The head-tail adaptor protein posed a mixed chemical problem for a binder. Its site combined strands bearing polar and hydrophobic side chains, an acid-rich loop and the start of the chain, so a helical minibinder of 75 residues had to accommodate charge, nonpolar surface and exposed backbone at once.

Target sequence: MLGTETVVVAGDFVRDEDGKVTQSAGIGPVAGCQVQPLTSQELVERGRSATDDAVRVLLPITDGITRDSLLVVRGVTYQIDGNPQPYVDPDDPELSGYDIEATRREG

Starting binder sequence: SIMRDLVERLRRMLEEGRTDEDFVREMENAIPEIHKRGKPLRVLNAVVAFMAKASTPEEALALGEKYLRKIEANQ

The predicted pose of the binder on its target:
């Protein structure tokens, strides 16, 4: 298809009752996405460093995406900023999708 | 409208014989433009949809025209 990327929707890391960190279940690869870096101005408007590695990811409607999901783009893991809410078009499913902002997750 | 402007750009690029890479680049550049112009989610999702579904610029134009009609019908 023209210029799309596949984004892997992964589960977050969680601490169990024994204090161990494990990764919850994810959804897996989602094709047909668009990935755009956030501009320096957008980052500054959000109170962020203009040099932060943050992206806007446009995805088709995908069951199971939550605020705890991670987005893996070209092998780089991003943590979702805020609460991902899909736009579900009442008349046209083809015009539905997510517009998710995410920030690179590093230790 | 933003969507009408995009469809006209696609049509013009096809008439000019632009490459598939030019279509991809132009549509990728349109996404931040749409976002700055009020972030109309239907238009953003239409671009994502026709880029994901089309294998050629001709198919992208046909889908773009279809989505334009849907968007304008709900205004």
């Amino acid at each position: 298809m023209l210029g799309t990327e596949t984004v892997v929707v992964a589960g977050d890391f969680v601490r169990d009752e024994d204090g161990k960190v494990t990764q919850s279940a994810g959804i897996g690869p989602v094709a047909g996405c668009q990935v755009q870096p956030l501009t320096s101005q957008e980052l500054v408007e959000r109170g962020r460093s203009a040099t932060d590695d943050a992206v806007r990811v446009l995805l088709p409607i995908t069951d199971g995406i939550t605020r705890d999901s991670l987005l893996v783009v070209r092998g780089v893991t991003y943590q979702i900023d805020g609460n991902p809410q899909p736009y579900v078009d009442p008349d046209d499913p083809e015009l539905s999708g997510y517009d998710i902002e995410a920030t690179r997750r590093e230790g | 409208s933003i969507m009408r402007d995009l469809v006209e750009r696609l049509r013009r690029m096809l008439e000019e014989g632009r490459t598939d890479e030019d279509f991809v680049r132009e549509m990728e550049n349109a996404i931040p433009e749409i976002h700055k112009r009020g972030k109309p989610l239907r238009v953003l999702n239409a671009v994502v949809a026709f880029m994901a579904k089309a294998s050629t610029p001709e198919e992208a134009l046909a889908l773009g025209e279809k989505y334009l009609r849907k968007i304008e019908a709900n205004q």

All structures and effects on binding described here were computed, and are plausible estimates rather than measurements. Each candidate carried substitutions in the binder and was compared with the baseline, the best design up to that point.

## Candidate 1: Asn45Phe

Asn45, in the binder's third helix, lay against target Leu95 and Ser96 and hydrogen-bonded to the Leu95 backbone. Introducing Asn45Phe was predicted to raise binding, and this candidate became the baseline. The ring gave up the hydrogen bond but covered target Tyr87 and the whole stretch from Leu95 to Asp99. Broad packing was probably worth more here than the polar contact.

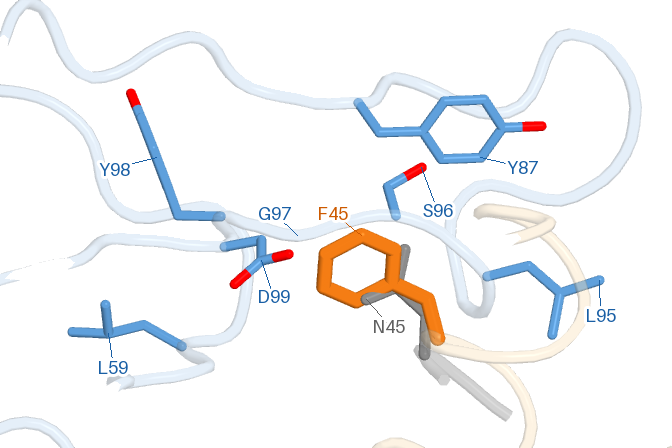
Asn45Phe near target Tyr87 and Leu95 to Asp99, with the old side chain in gray, the new one in orange and target residues in blue. These views use one predicted model apiece and draw its polar contacts as dashes; the discussion ignores those that don't recur across predictions.

## Candidate 2: Leu44Ile

The neighboring Leu44 rested on target Leu58 and Asp99. The modelled interaction of the Leu44Ile variant lost strength against the baseline. Isoleucine reached only Leu58, and the salt bridge from binder Lys39 to target Asp99 disappeared. Branching closer to the backbone may have suited this space less well.

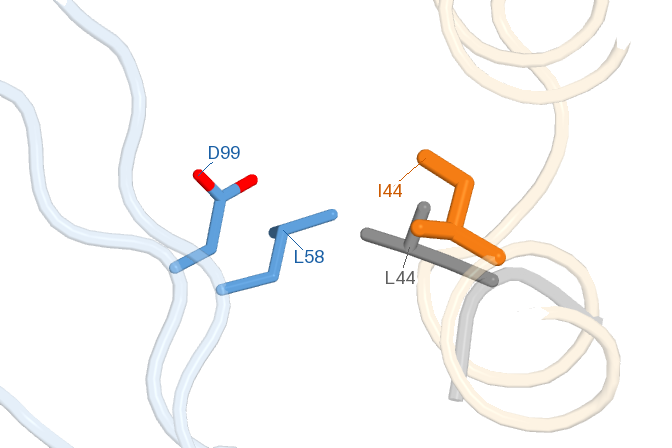
Leu44Ile beside target Leu58 and Asp99.

## Candidate 3: Arg42Glu + Phe45Leu + Ala54Gly

Arg42, in the third helix, formed salt bridges with target Asp89 and Asp91; Phe45 covered the patch around Gly97; and Ala54, in a loop, made a backbone hydrogen bond with target Leu2. In the predictions, this set greatly underperformed the baseline. No reliable binding arrangement emerged. Charge repulsion, lost aromatic packing and a looser loop were all plausible causes, but could not be separated.

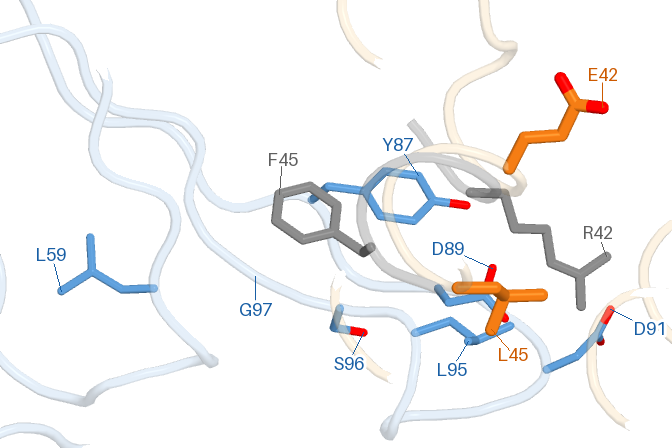
Arg42Glu and Phe45Leu, overlaid on the earlier design's pose, near target Tyr87, Asp89, Asp91 and Leu95.

## Candidate 4: Asp20Glu + Pro32Ile + Val48Lys

In the second helix, Asp20 had no consistent partner and Pro32 grazed target Gln36; in the third, Val48 touched target Leu58. Introducing the three substitutions was predicted to strengthen binding, and all were carried forward. Glu20 reached target Leu2, Lys48 lay along Leu58 and Leu59, and Ile32 remained peripheral. Longer side chains may have improved packing, and removing proline may have steadied the helix, although this comparison could not apportion the gain.

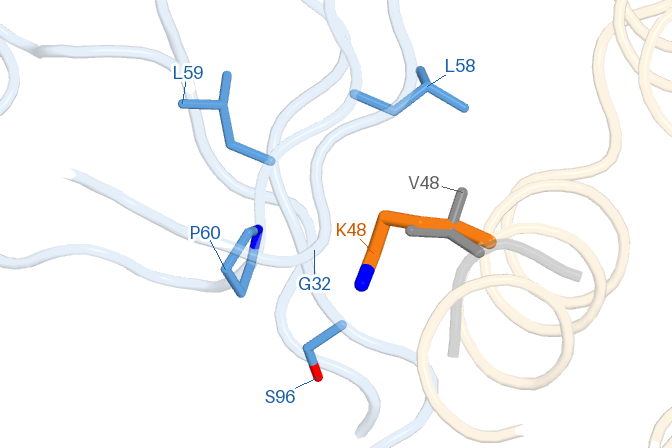
Val48Lys among target Gly32, Leu58, Leu59 and Pro60.

## Candidate 5: Ile31Val

Ile31, in the second helix, sat on target Gln34, Gln36 and Leu58. The Ile31Val variant kept roughly the computed strength of the baseline and was not adopted. Valine retained Gln36 and Leu58, which suggested that the Gln34 contact was dispensable.

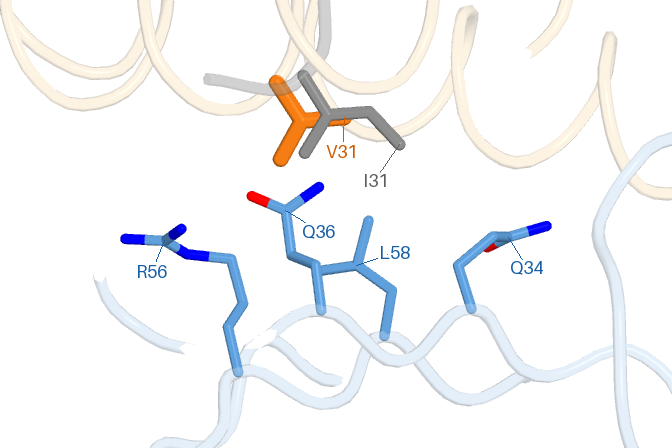
Ile31Val facing target Gln34, Gln36 and Leu58.

## Candidate 6: Ile31Glu + Leu41Gln + Ala52Leu

Ile31 lay on the target's strands, while in the third helix Leu41 touched target Tyr87 and Ala52 brushed Met1, Thr4 and Gly32. This set fell far below the baseline in predicted binding. The complex could not be modelled with confidence. Polar groups at two nonpolar contacts, or extra bulk near Gly32, might have been responsible.

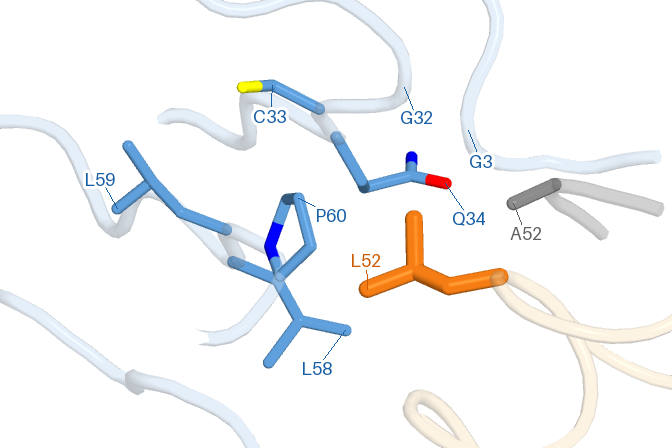
Ala52Leu near target Gly3, Gly32 and Gln34.

## Candidate 7: Leu41Lys

Leu41 leaned on the ring of target Tyr87. Introducing Leu41Lys was predicted to lower binding. Lysine kept that contact and formed a salt bridge with target Asp99, but binder Lys39 lost its own bridge to the same acid. The new charge appeared to displace an existing pairing while sacrificing a fully nonpolar side chain.

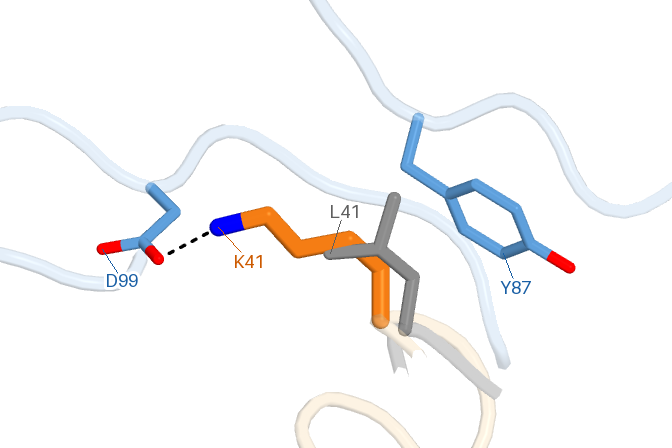
Leu41Lys beside target Tyr87 and Asp99.

## Candidate 8: Ile32Pro + Phe45Pro

Ile32 made only glancing contact with target Gln36 and Thr39, whereas Phe45 spanned Tyr87 and Leu95 to Asp99. The modelled interaction of this variant lost much of the baseline's strength, and its placement was uncertain. Earlier designs had tolerated Pro32, so Pro45 was the likelier cause: it removed the ring and a backbone hydrogen-bond donor within the third helix.

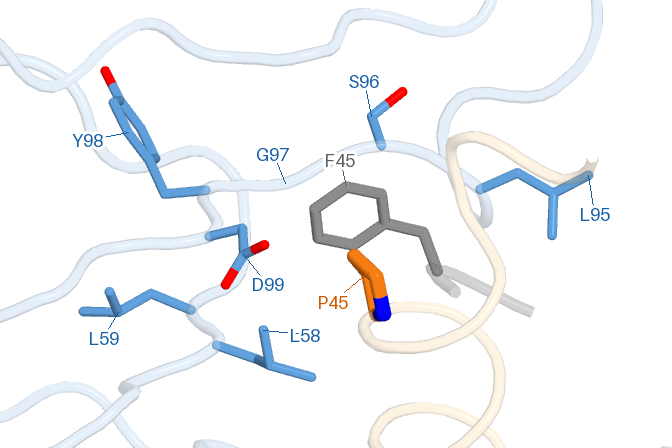
Phe45Pro, overlaid on the earlier design's pose, near target Leu95 to Asp99.

## Candidate 9: Phe45Val

Phe45, with its broad contact around target Gly97, was next replaced alone. Phe45Val performed far worse than the baseline in the predictions, yielding no dependable pose. Valine presumably could neither cover the patch like phenylalanine nor hydrogen-bond like the original asparagine.

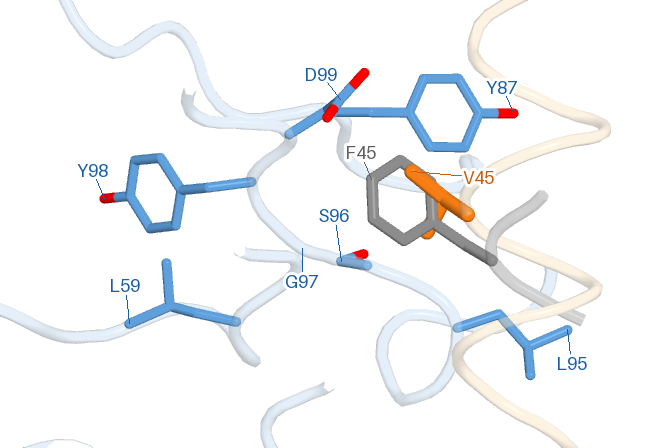
Phe45Val facing target Tyr87 and Leu95 to Asp99.

## Candidate 10: Ile31Leu + His35Arg + Lys48Trp

Ile31 touched target Gln34, Gln36 and Leu58; His35, also in the second helix, hydrogen-bonded to Arg56 and Asp99; and Lys48 lay on Leu58 and Leu59. Introducing this set was predicted to weaken binding sharply. Trp48 gained contacts, including target Pro60 and the Gly32 backbone, but Leu31 lost Gln36. Arg35 paired with Asp99, which lost its bridge to binder Lys39, and placed a positive charge beside target Arg56. Repulsion and crowding may together have outweighed the added contacts.

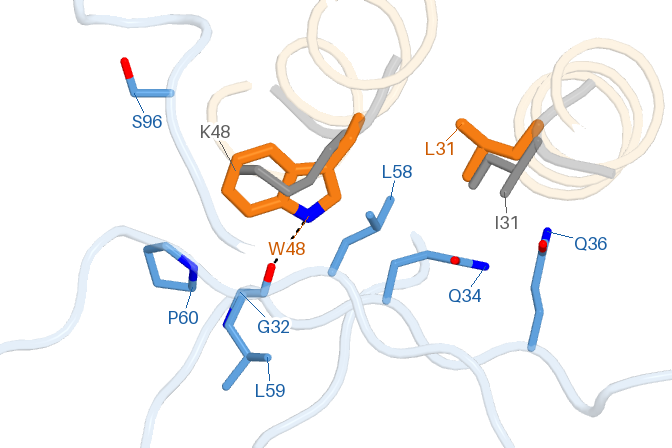
Ile31Leu and Lys48Trp near target Gly32, Gln34, Gln36, Leu58 and Pro60.

## Candidate 11: Glu20Tyr

Glu20 rested against target Leu2. The computed interaction of the Glu20Tyr variant was much weaker than that of the baseline. Tyrosine found no stable partner, and nearby contacts lapsed, including those of binder Val24 with target Gly3 and binder Ala54 with the Met1 backbone. The ring may have unsettled this end of the interface, since the original aspartate had been tolerated without any steady contact.

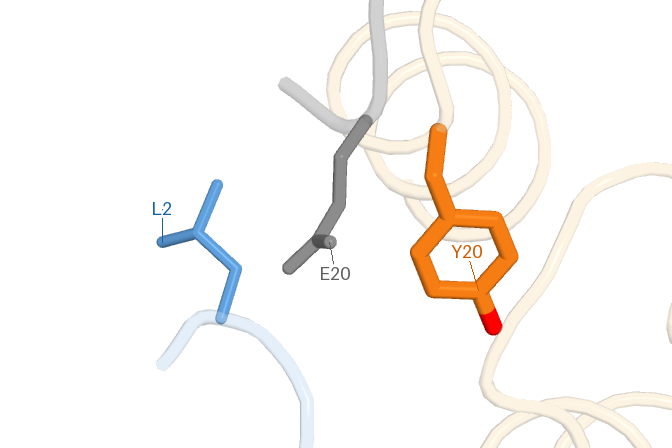
Glu20Tyr near target Leu2.

## Candidate 12: Arg42Asn + Lys70Leu

Arg42 touched target Tyr87 and paired with Asp89, while Lys70, in the fourth helix, paired with Asp92. This set greatly underperformed the baseline in predicted binding, and no convincing complex was obtained. Both substitutions removed a positive charge facing the acidic loop, a likely reason, though their shares were unresolved.

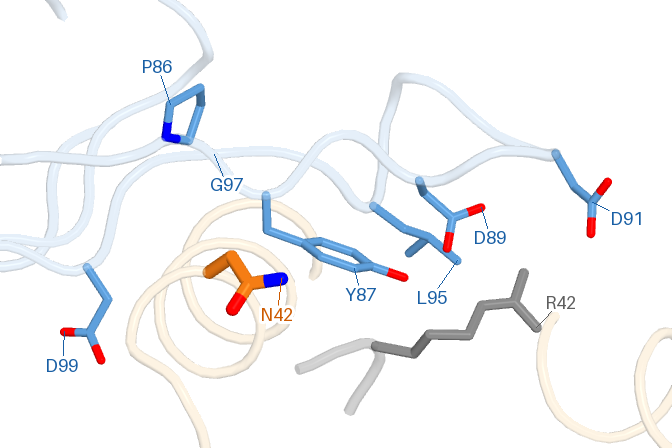
Arg42Asn, overlaid on the earlier design's pose, near target Tyr87, Asp89 and Asp91.

## Candidate 13: Ala46Met + Lys53Glu

In the third helix, Ala46 skimmed target Leu95 and Lys53 formed a salt bridge with Glu94. Introducing the pair was predicted to lower binding substantially. Met46 packed against Leu95, but Glu53 scarcely met Glu94, and the bridge from binder Lys39 to target Asp99 was also lost. Setting acid against acid was the more obvious liability, although the methionine could not be cleared.

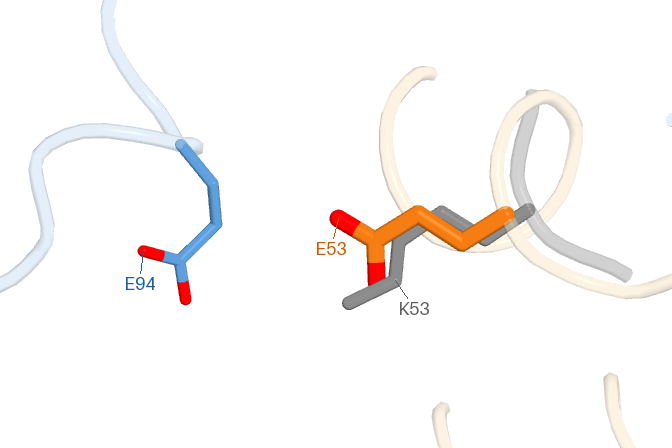
Lys53Glu opposite target Glu94.

## Candidate 14: Lys48Val

Lys48 extended along target Leu58 and Leu59. The Lys48Val variant, which restored the starting residue, lost modelled strength against the baseline. Valine touched Gln34 and Leu58 but missed Leu59, and binder Lys39 and Leu44 lost their contacts with target Asp99. This reversal supported a contribution from Lys48 in candidate 4, probably through the reach of its aliphatic stem.

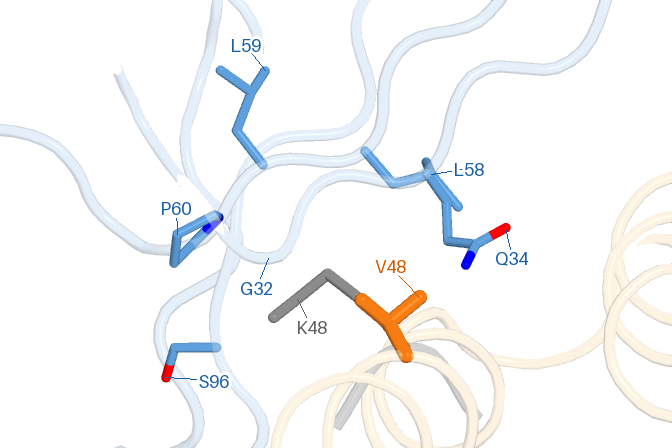
Lys48Val near target Gln34, Leu58 and Leu59.

## Candidate 15: Ile31Met

Ile31 spanned target Gln34, Gln36 and Leu58. Ile31Met ranked far below the baseline in the predictions. Methionine lost Gln36, as leucine had, and binder Lys39 and Leu44 again parted from target Asp99. Because valine had been tolerated, the position seemed to favor a compact, beta-branched shape over hydrophobicity alone.

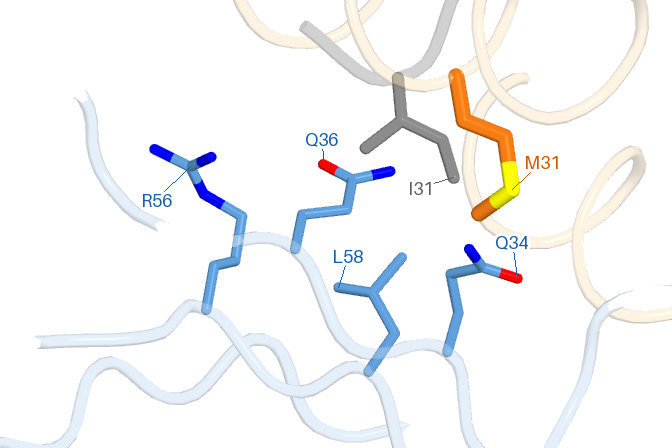
Ile31Met facing target Gln34, Gln36 and Leu58.

## Candidate 16: Arg42Phe

Arg42 lay against target Tyr87 and formed a salt bridge with Asp89. Introducing Arg42Phe was predicted to reduce binding severely, leaving no trustworthy pose. A ring could in principle pack on tyrosine but could not pair with a carboxylate. Consistent with the sets containing Glu42 and Asn42, this single substitution pointed to a need for positive charge.

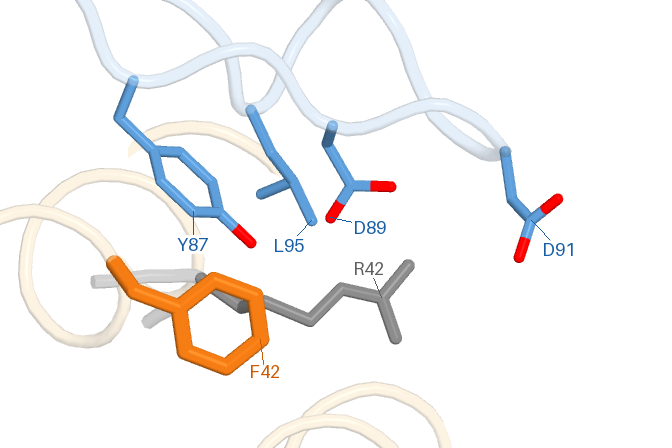
Arg42Phe near target Tyr87, Asp89 and Asp91.

## Candidate 17: Ala52Asn

Ala52 made only light contact with target Met1, Thr4 and Gly32. The modelled interaction of the Ala52Asn variant gained strength, and it became the baseline. Asparagine hydrogen-bonded to target Gln34 and the Gly32 backbone, which binder Lys48 now also engaged. A small amide probably suited the exposed polar groups that alanine could not satisfy.

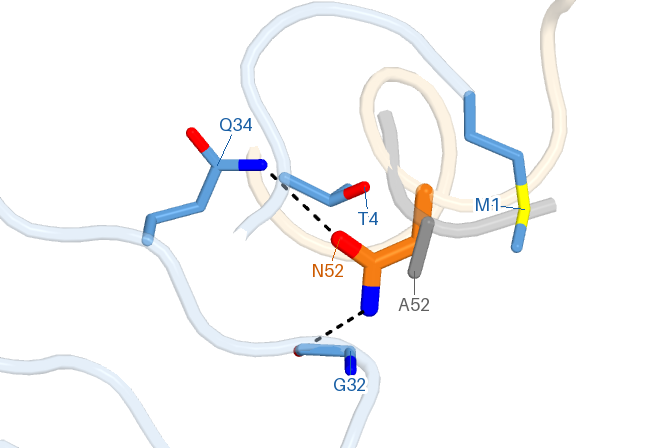
Ala52Asn near target Gly32 and Gln34.

## Candidate 18: Ala60Val

Ala60, in the fourth helix, lay just within reach of target Leu2. Ala60Val approximately matched the baseline in predicted binding and was not retained. Valine remained equally marginal, so the added bulk apparently found little to pack against. Binder Ala54 lost its contacts with Leu2 without evident cost.

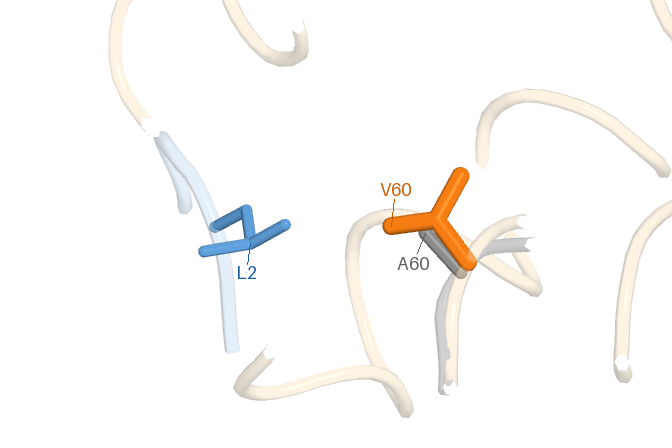
Ala60Val near target Leu2.

## Candidate 19: Phe50Ile + Ser55Asn

Phe50, in the third helix, had no regular contact with the target, and Ser55, in the following loop, grazed target Met1 and Leu2. Introducing the pair was predicted to raise binding, and both were kept. Asn55 hydrogen-bonded to the Met1 backbone, while binder Ala54 lost its backbone bond to Leu2. The new bond offered a plausible explanation, but Ile50, still away from the target, might have helped through the binder's own packing.

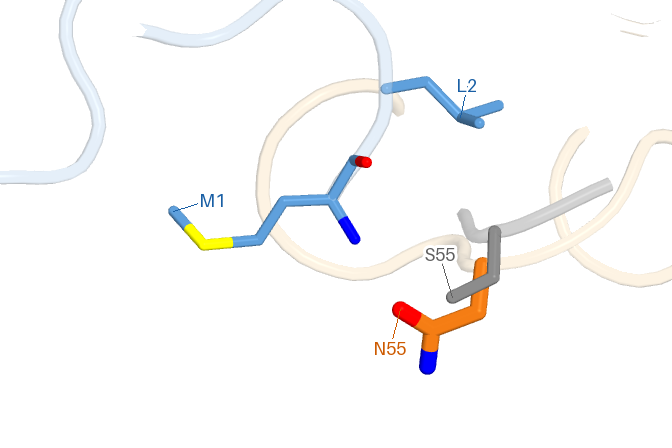
Ser55Asn beside target Met1 and Leu2.

## Final design and requirements of the site

Candidate 19 was the best design overall, with a confidently modelled interface and far better predicted binding than the start. It carried Asp20Glu + Pro32Ile + Asn45Phe + Val48Lys + Phe50Ile + Ala52Asn + Ser55Asn.

Final binder sequence: SIMRDLVERLRRMLEEGRTEEDFVREMENAIIEIHKRGKPLRVLFAVKAIMNKANTPEEALALGEKYLRKIEANQ

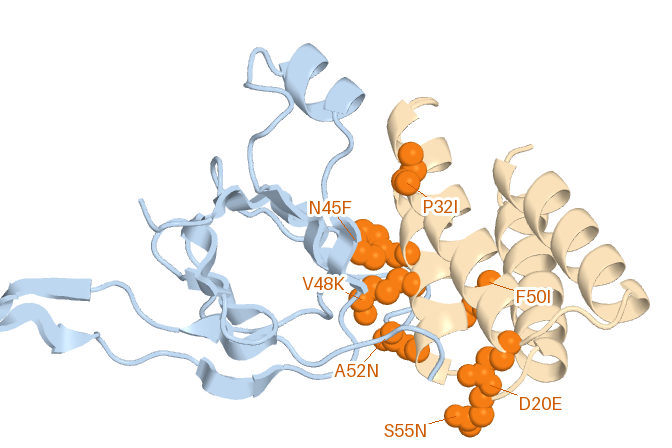
The final complex, with the target in pale blue, the binder in pale orange and side chains that differ from the start as orange spheres.

The predictions favored a closely fitted center: an aromatic ring at binder position 45 over target Tyr87 and Leu95 to Asp99, a beta-branched residue at 31 against Gln36 and Leu58, leucines at 41 and 44, and a long lysine at 48 along Leu58 and Leu59. Toward the target's acids they favored positive charge, most clearly binder Arg42 at Asp89, with less direct support for Lys39 at Asp99, Lys53 at Glu94 and Lys70 at Asp92. At the target's exposed backbone they favored asparagine, at binder position 52 for Gly32 and possibly at 55 for Met1, with Glu20 resting on Leu2.

They disfavored valine at binder position 45, methionine at 31, the aromatic residues tried at 20 and 42, and a lysine at 41 competing for target Asp99. Combined substitutions also cautioned against proline within the third helix and against like charges facing the acidic loop or target Arg56.